# An antibody interface on ribosomal protein L9

The target is 50S ribosomal protein L9 from Pseudomonas.

Target sequence: DSRAAQLAELEVTITATAGDEGKLFGSIGTHDIADALTASGVEVQKSEVRLPNGTIRNVGEFDVAVHLHAEVEATVRVVVVAA

Starting antibody Fv, numbered sequentially along each chain: VH: QVQLVQSGAEVKKPGASVKVSCKASGYTSISPSMNWVRQAPGQGLEWMGLIIIDNGIANYAQKLQGRVTMTTDTSTSTAYMELRSLRSDDTAVYYCARLGKRPSVDYWGQGTLVTVSS VL: DIQMTQSPSSLSASVGDRVTITCKASQNIYKALGWYQQKPGKAPKRLIYSGSYLSSGVPSRFSGSGSGTEFTLTISNLQPEDFATYYCQQRWDTQRTFGQGTKLEIK

Backbone model:
Amino acid sequence: DSRAAQLAELEVTITATAGDEGKLFGSIGTHDIADALTASGVEVQKSEVRLPNGTIRNVGEFDVAVHLHAEVEATVRVVVVAA
Amino acid sequence: QVQLVQSGAEVKKPGASVKVSCKASGYTSISPSMNWVRQAPGQGLEWMGLIIIDNGIANYAQKLQGRVTMTTDTSTSTAYMELRSLRSDDTAVYYCARLGKRPSVDYWGQGTLVTVSS
Amino acid sequence: DIQMTQSPSSLSASVGDRVTITCKASQNIYKALGWYQQKPGKAPKRLIYSGSYLSSGVPSRFSGSGSGTEFTLTISNLQPEDFATYYCQQRWDTQRTFGQGTKLEIK
């Protein structure tokens, strides 16, 4: 519950290496997002994170789902920027 | 606080291009992305794409891919949206919009009317 | 693209009423949904983000609910300034899409 409210007020920015058109050389996965959220002060496990298309492979703005409990779901804003 | 001020209304002929500017002022913590949304007269809102301000990388709406270019000039805190090969159904009010660093806050430009007519 | 279908397309109500506007997504978007209000000649204003959270400065008579594919915006104790058009927008897919809008007219 309190984690859901914290996540709703949070935007995390992840810096990644990308080409000219914004395609990442690698990808951003659930563990990267969980780590970023935990580093920002909200403890999140990678198993709690849901992504729209598995992994993020482009620079952009993404709403990511976090399943905290069986009946508790939150959305957090993740922005991926080029290094 | 943060204000987004857009360039003035424009009248264009079919086949021409238009470039709408959106200047940000009043520094505060804001999201690194800028969205563009348009609205044809009497119609609903249509998302056009977004640009990540610092690196200039944009994600465009599929329908507009190939005709739209979004750019930024960080030295003037100005974002641009250019739409080429204009058609009459591109007549719309064009808005820039930016989220605050907290998701609870959004900022919108006042809108720019672009009229495409022969 | 994820299609967002609003209902009703328009409605009329009296000051003090409770009204409900629904938005249906063509696929699961979890809670990646916002609600916007737009008055004639003005830019939209976001009312609700992430399905149910009020944007800054929005009166508590506005509330959002739902998850997955069905979402509602409820306006309690309708006020004259609530005359506007309301849009939902999904943000789950990078190709953002708006609903077609619901025009609320005050009797």
């Amino acid at each position: 519950d309190s984690r859901a409210a914290q996540l709703a007020e949070l935007e995390v920015t992840i810096t990644a290496t990308a080409g000219d058109e914004g395609k990442l050389f690698g990808s951003i996965g659930t563990h990267d997002i969980a780590d970023a959220l935990t580093a920002s002060g909200v403890e999140v496990q990678k198993s709690e994170v849901r992504l729209p298309n598995g992994t993020i492979r482009n620079v952009g703005e993404f709403d990511v789902a976090v399943h905290l409990h069986a009946e508790v779901e939150a959305t957090v804003r993740v922005v991926v920027v080029a290094a | 606080q943060v204000q987004l001020v857009q360039s003035g209304a424009e009248v264009k002929k079919p086949g021409a291009s238009v470039k709408v500017s959106c200047k940000a002022s009043g520094y505060t913590s804001i999201s690194p992305s800028m969205n563009w949304v348009r609205q044809a007269p009497g119609q609903g809102l249509e998302w056009m794409g977004l640009i990540i301000i610092d690196n200039g990388i944009a994600n465009y709406a599929q329908k507009l891919q190939g005709r739209v270019t979004m750019t930024t000039d960080t030295s003037t805190s100005t974002a641009y949206m250019e739409l080429r090969s204009l058609r009459s159904d591109d007549t719309a009010v064009y808005y820039c919009a930016r989220l605050g660093k907290r998701p609870s806050v959004d900022y919108w430009g006042q809108g720019t009317l672009v009229t495409v007519s022969s | 693209d994820i299609q967002m279908t609003q209902s009703p397309s328009s409605l009329s109500a009296s000051v003090g009423d409770r009204v409900t506007i629904t938005c249906k997504a063509s696929q699961n978007i979890y809670k990646a949904l916002g609600w916007y209000q737009q008055k004639p000649g003005k830019a939209p204003k976001r009312l609700i983000y992430s399905g149910s959270y009020l944007s800054s400065g929005v009166p508590s008579r506005f509330s959002g609910s739902g998850s997955g594919t069905e979402f509602t915006l409820t306006i309690s104790n309708l006020q004259p300034e609530d005359f506007a058009t309301y849009y939902c927008q999904q943000r789950w897919d990078t190709q953002r899409t708006f609903g077609q809008g619901t025009k609320l007219e005050i009797k």

Nothing here is measured: structures and outcomes alike are computed predictions.

## Contacts on both chains

The first candidate, heavy-chain N59V with light-chain Y49I, is predicted to bind far more weakly than the starting sequence. Asn59 only grazes the target's Val59 and Gly60, while Tyr49 rests on its Ala8 and hydrogen-bonds to Glu9. Isoleucine cannot make that bond, but with no reliable pose, the cause stays open.

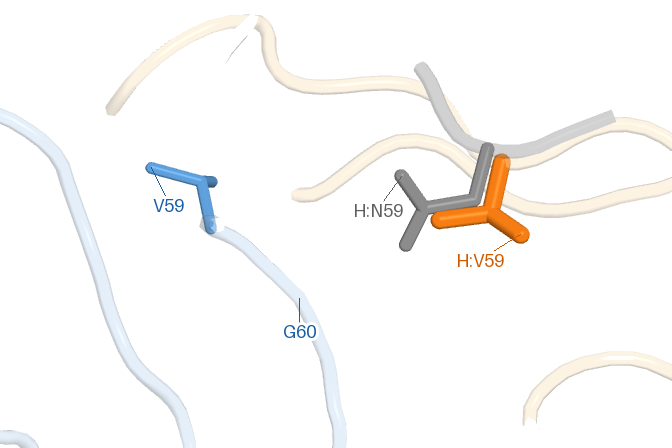
Heavy-chain N59V overlaid on the earlier pose near target Val59 and Gly60, with the old side chain gray, the new one orange and the target blue. Throughout, dashed lines are the polar contacts of just the one model drawn; the text goes by what most predictions agree on, which may be fewer bonds.

Following light-chain Y30W, the complex shows essentially unchanged predicted binding. Both rings lie against the target's Arg50, Ala65 and Glu73, so the larger one apparently adds little. Tyrosine stays.

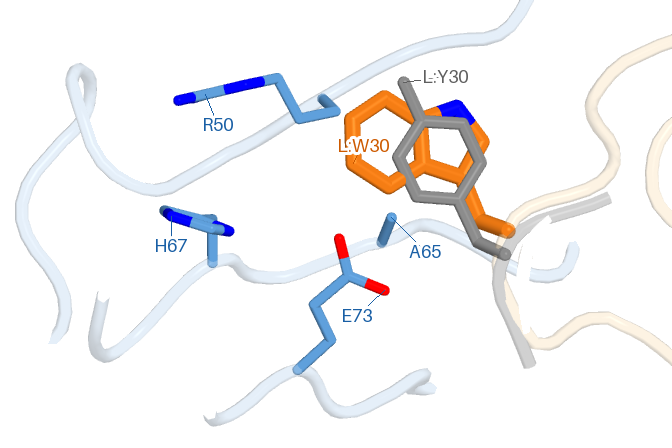
Light-chain Y30W beside target Arg50, Ala65, His67 and Glu73.

Heavy-chain P103E with light-chain Y53P makes a far worse binder in the prediction. Pro103 sits against the target's Glu9, Leu10 and Arg77, and Tyr53 against its Ala8. An acid near Glu9 or the lost ring could hurt, but no dependable pose emerges to tell us.

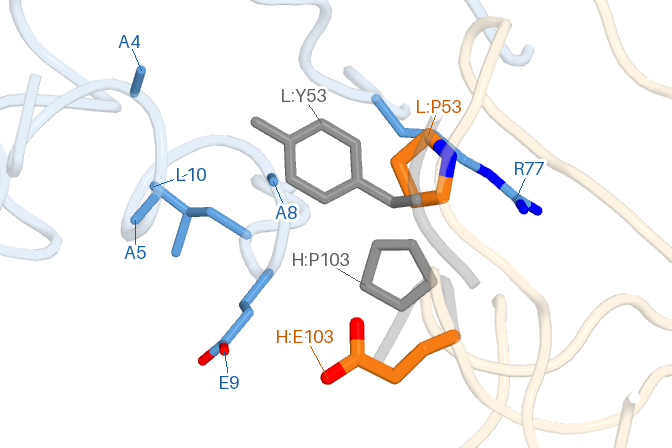
Heavy-chain P103E and light-chain Y53P near target Ala8, Glu9, Leu10 and Arg77.

## Around CDR-H1 and the second loops

Heavy-chain N55V with A58P is predicted to benefit binding. Val55 touches the target's Ala82, as asparagine did, and position 58 makes no lasting contact either way. Heavy-chain Ile57 picks up target Glu21 while Ile52 loses target Val81. These contacts do not clearly explain the gain, but both edits enter the parent sequence.

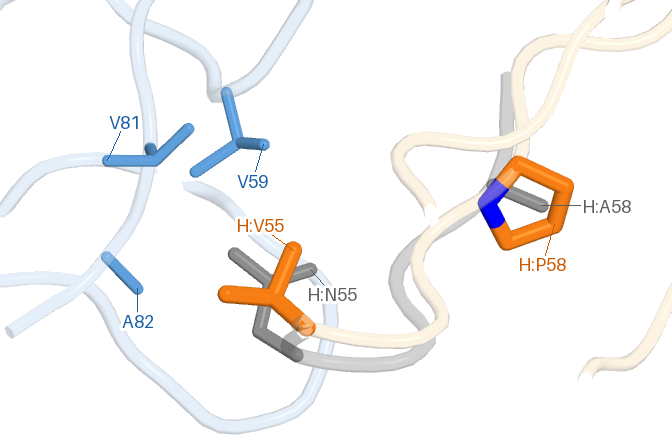
Heavy-chain N55V and A58P near target Val59, Val81 and Ala82.

The predicted verdict on heavy-chain S31G with light-chain Y53R is sharply reduced binding. Arg53 keeps tyrosine's contacts with the target's Ala5 and Ala8 and adds a hydrogen bond to the Ala4 backbone. Glycine, however, gives up serine's hydrogen bond to target Glu11, and heavy-chain Lys101 loses its salt bridge to the same residue. Leaving that acid without these partners may be the cost.

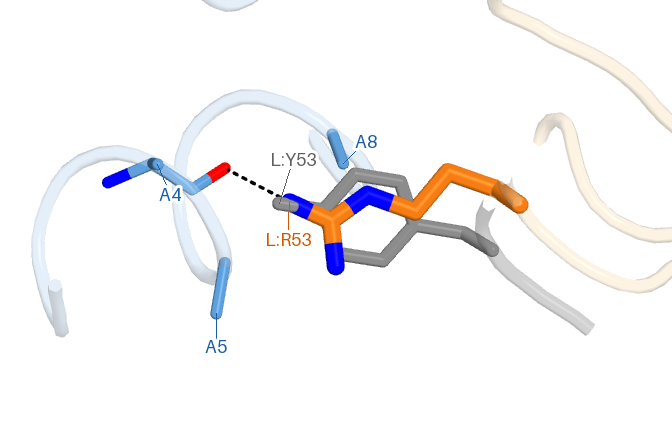
Light-chain Y53R beside target Ala4, Ala5 and Ala8.

## The CDR-H3 loop

With heavy-chain P103R, the modelled complex seems more tightly bound. Proline simply rests on the target's Glu9 and Leu10. Arginine forms a salt bridge with target Asp63, hydrogen-bonds to the backbones of Ala8 and Thr75, and pairs its own backbone with that of Glu9. This network presumably outweighs the positive charge of nearby target Arg77. The edit is carried forward.

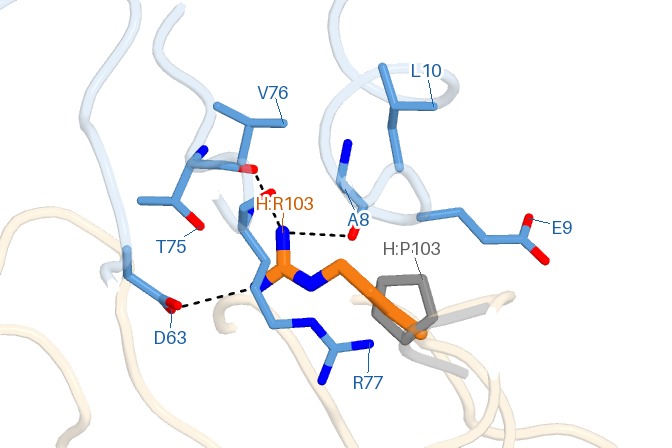
Heavy-chain P103R among target Ala8, Glu9, Asp63, Thr75 and Arg77.

Set against this new parent sequence, heavy-chain R103K is a far weaker predicted binder, and it has no reliable pose. Lysine keeps the charge but lacks arginine's broad guanidinium group, which can donate hydrogen bonds to several separate partners. Charge alone seems insufficient.

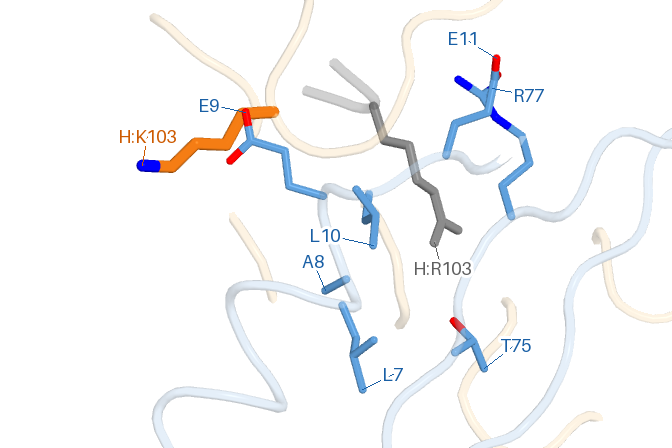
Heavy-chain R103K overlaid on the earlier pose near target Ala8, Glu9, Thr75 and Arg77.

Following heavy-chain K101G and R102G, predicted binding is badly impaired. Lys101 only brushes the target's Glu9 and Glu11 in this parent sequence, but Arg102 forms a salt bridge with Glu9. The glycines hardly reach the target, and heavy-chain Ser31 loses its bond to Glu11. Less positive charge and a floppier loop could both contribute.

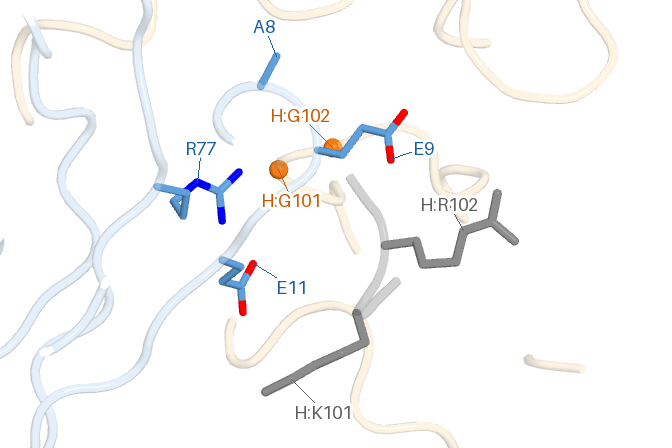
Heavy-chain K101G and R102G near target Glu9, Glu11 and Arg77, with the old binder overlaid on the new pose.

## Facing target Val59 and Glu61

Heavy-chain S33T with I52L gives a better binder by prediction. Threonine keeps serine's hydrogen bond to the target's Glu61 and also packs against it. Leu52 retains target Val59 and trades Gly60 for Val81 and Ala82. Nearby, heavy-chain Asn59 gains a hydrogen bond to the target's Val59 backbone, although Ile57 loses contacts. A snugger fit on this largely nonpolar patch may explain the gain, and both edits join the parent sequence.

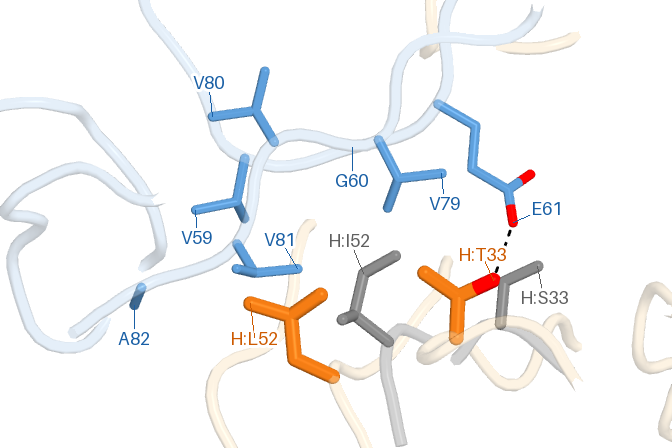
Heavy-chain S33T and I52L beside target Val59, Glu61, Val81 and Ala82.

## CDR-H3 and the surrounding loops

Heavy-chain I30T with K101G is predicted to be detrimental. Position 30 has no persistent target contact before or after. Lys101 now lies against the target's Glu11 in a salt bridge, which glycine forfeits, and heavy-chain Ser31 loses its bond there too. New contacts from heavy-chain Arg102 apparently fail to compensate.

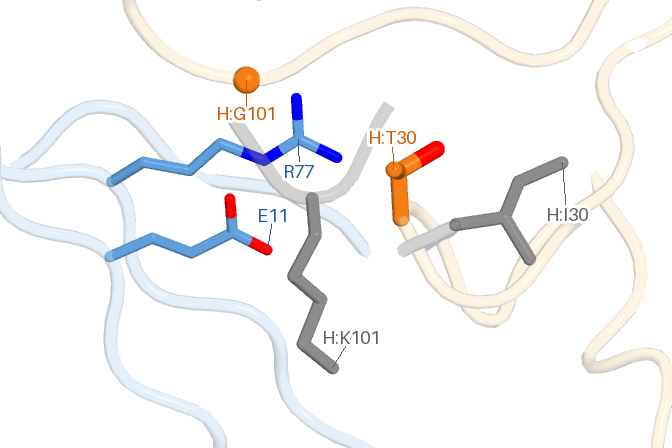
Heavy-chain K101G and I30T with target Glu11 and Arg77, the old binder overlaid on the new pose.

The computed verdict on heavy-chain R103P with light-chain Y30H is greatly reduced binding. Arg103's network, which now includes the target's Leu7 backbone alongside Thr75 and Asp63, shrinks to proline touching Glu9. His30 gains a hydrogen bond to target Glu73 but loses Arg50, and the whole pose shifts. The missing arginine is a likely contributor, though the edits are not separated.

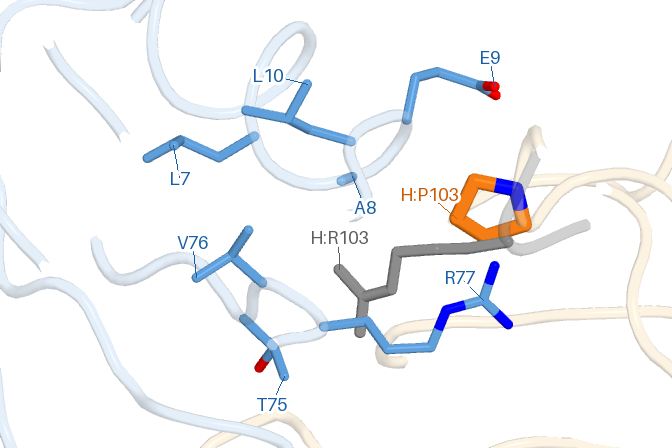
Heavy-chain R103P near target Leu7, Glu9, Thr75 and Arg77.

With heavy-chain R103I, the modelled complex seems much more loosely bound. Isoleucine still contacts the target's Glu9 and Arg77, but arginine's hydrogen bonds and its salt bridge to Asp63 vanish. Nonpolar bulk appears to be a poor substitute for that polar reach.

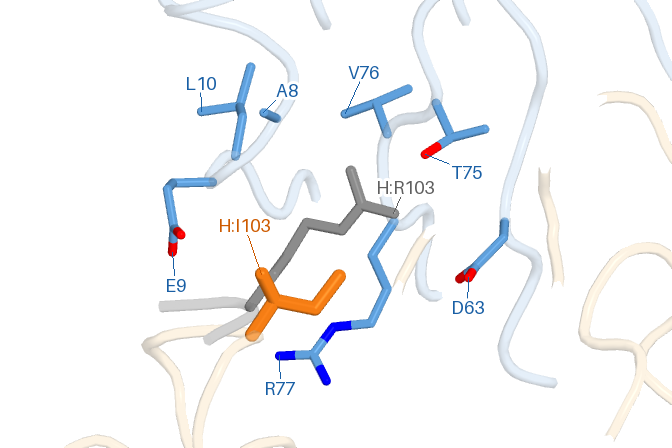
Heavy-chain R103I among target Glu9, Asp63, Thr75 and Arg77.

Heavy-chain K101G with D106S is a far weaker predicted binder than the parent sequence. The salt bridge to the target's Glu11 goes again, and heavy-chain Arg103 and Ser104 lose hydrogen bonds to its Glu9. Position 106 has no steady hold on the target in either form, so any effect is probably indirect, perhaps through loop shape.

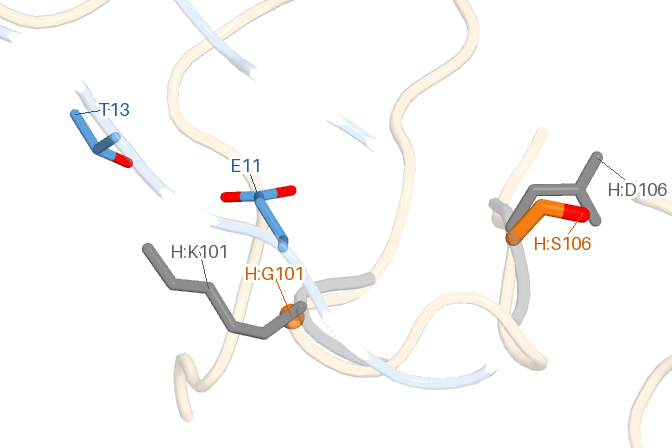
Heavy-chain K101G and D106S with target Glu11 and Thr13.

Following heavy-chain K101G and light-chain S55Q, predicted binding is impaired. Neither serine nor glutamine at 55 makes lasting target contact. Heavy-chain Arg102 gains packing on the target's Ala8 and Glu9, but its Glu11 loses both Lys101 and Ser31 as partners. Every candidate containing K101G fares worse, which implicates it, although it is never tested alone.

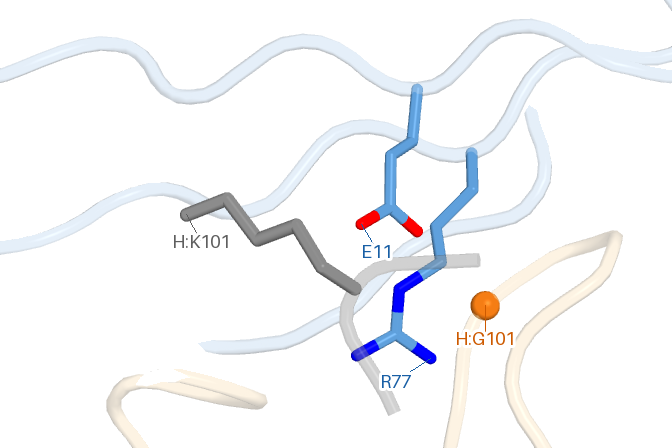
Heavy-chain K101G near target Glu11 and Arg77, with the old binder overlaid on the new pose.

Heavy-chain T33N with light-chain Y49F is predicted to be a far worse binder. In the parent sequence, Thr33 packs and hydrogen-bonds against the target's Glu61, and Tyr49 hydrogen-bonds to its Ala8 backbone. Asparagine changes the geometry and phenylalanine lacks the hydroxyl, but without a trustworthy pose neither can be singled out.

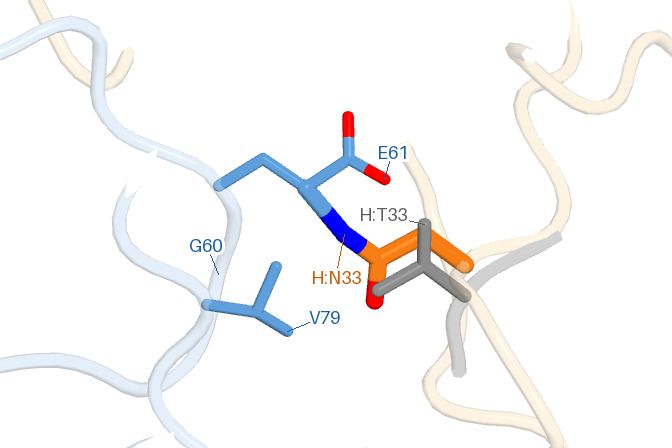
Heavy-chain T33N near target Gly60, Glu61 and Val79.

## What the target wants

The best design carries heavy-chain S33T, I52L, N55V, A58P and P103R, and is predicted to bind far better than the start.

Final sequence: VH: QVQLVQSGAEVKKPGASVKVSCKASGYTSISPTMNWVRQAPGQGLEWMGLILIDVGIPNYAQKLQGRVTMTTDTSTSTAYMELRSLRSDDTAVYYCARLGKRRSVDYWGQGTLVTVSS VL: DIQMTQSPSSLSASVGDRVTITCKASQNIYKALGWYQQKPGKAPKRLIYSGSYLSSGVPSRFSGSGSGTEFTLTISNLQPEDFATYYCQQRWDTQRTFGQGTKLEIK

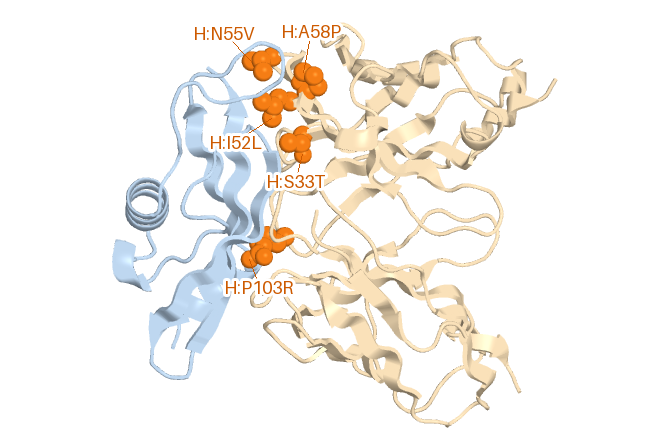
The final complex, with the target pale blue, the binder pale orange and changed side chains as orange spheres.

The predictions favor polar and basic partners for the target's acids. The clearest case is heavy-chain Arg103, which bridges to target Asp63 while hydrogen-bonding to Leu7, Glu9 and Thr75. Heavy-chain Ser31 and Lys101 serve target Glu11, and heavy-chain Thr33 serves Glu61. Light-chain Arg96 and Arg91, never edited, add salt bridges to target Glu61 and Asp63, respectively.

Around these, the predictions favor nonpolar packing: heavy-chain Pro32 and Leu52 cover the target's patch of Val59, Val79, Val81 and Ala82. Light-chain position 30 accepts tyrosine or tryptophan, and the unedited light-chain Trp92 covers target Leu51, Pro52 and Val64.

Avoid trading heavy-chain Arg103 for lysine or a nonpolar residue. Paired edits also argue, less directly, against glycine at heavy-chain 31, 101 or 102, and against replacing light-chain Tyr49 or Tyr53 beside the target's helix.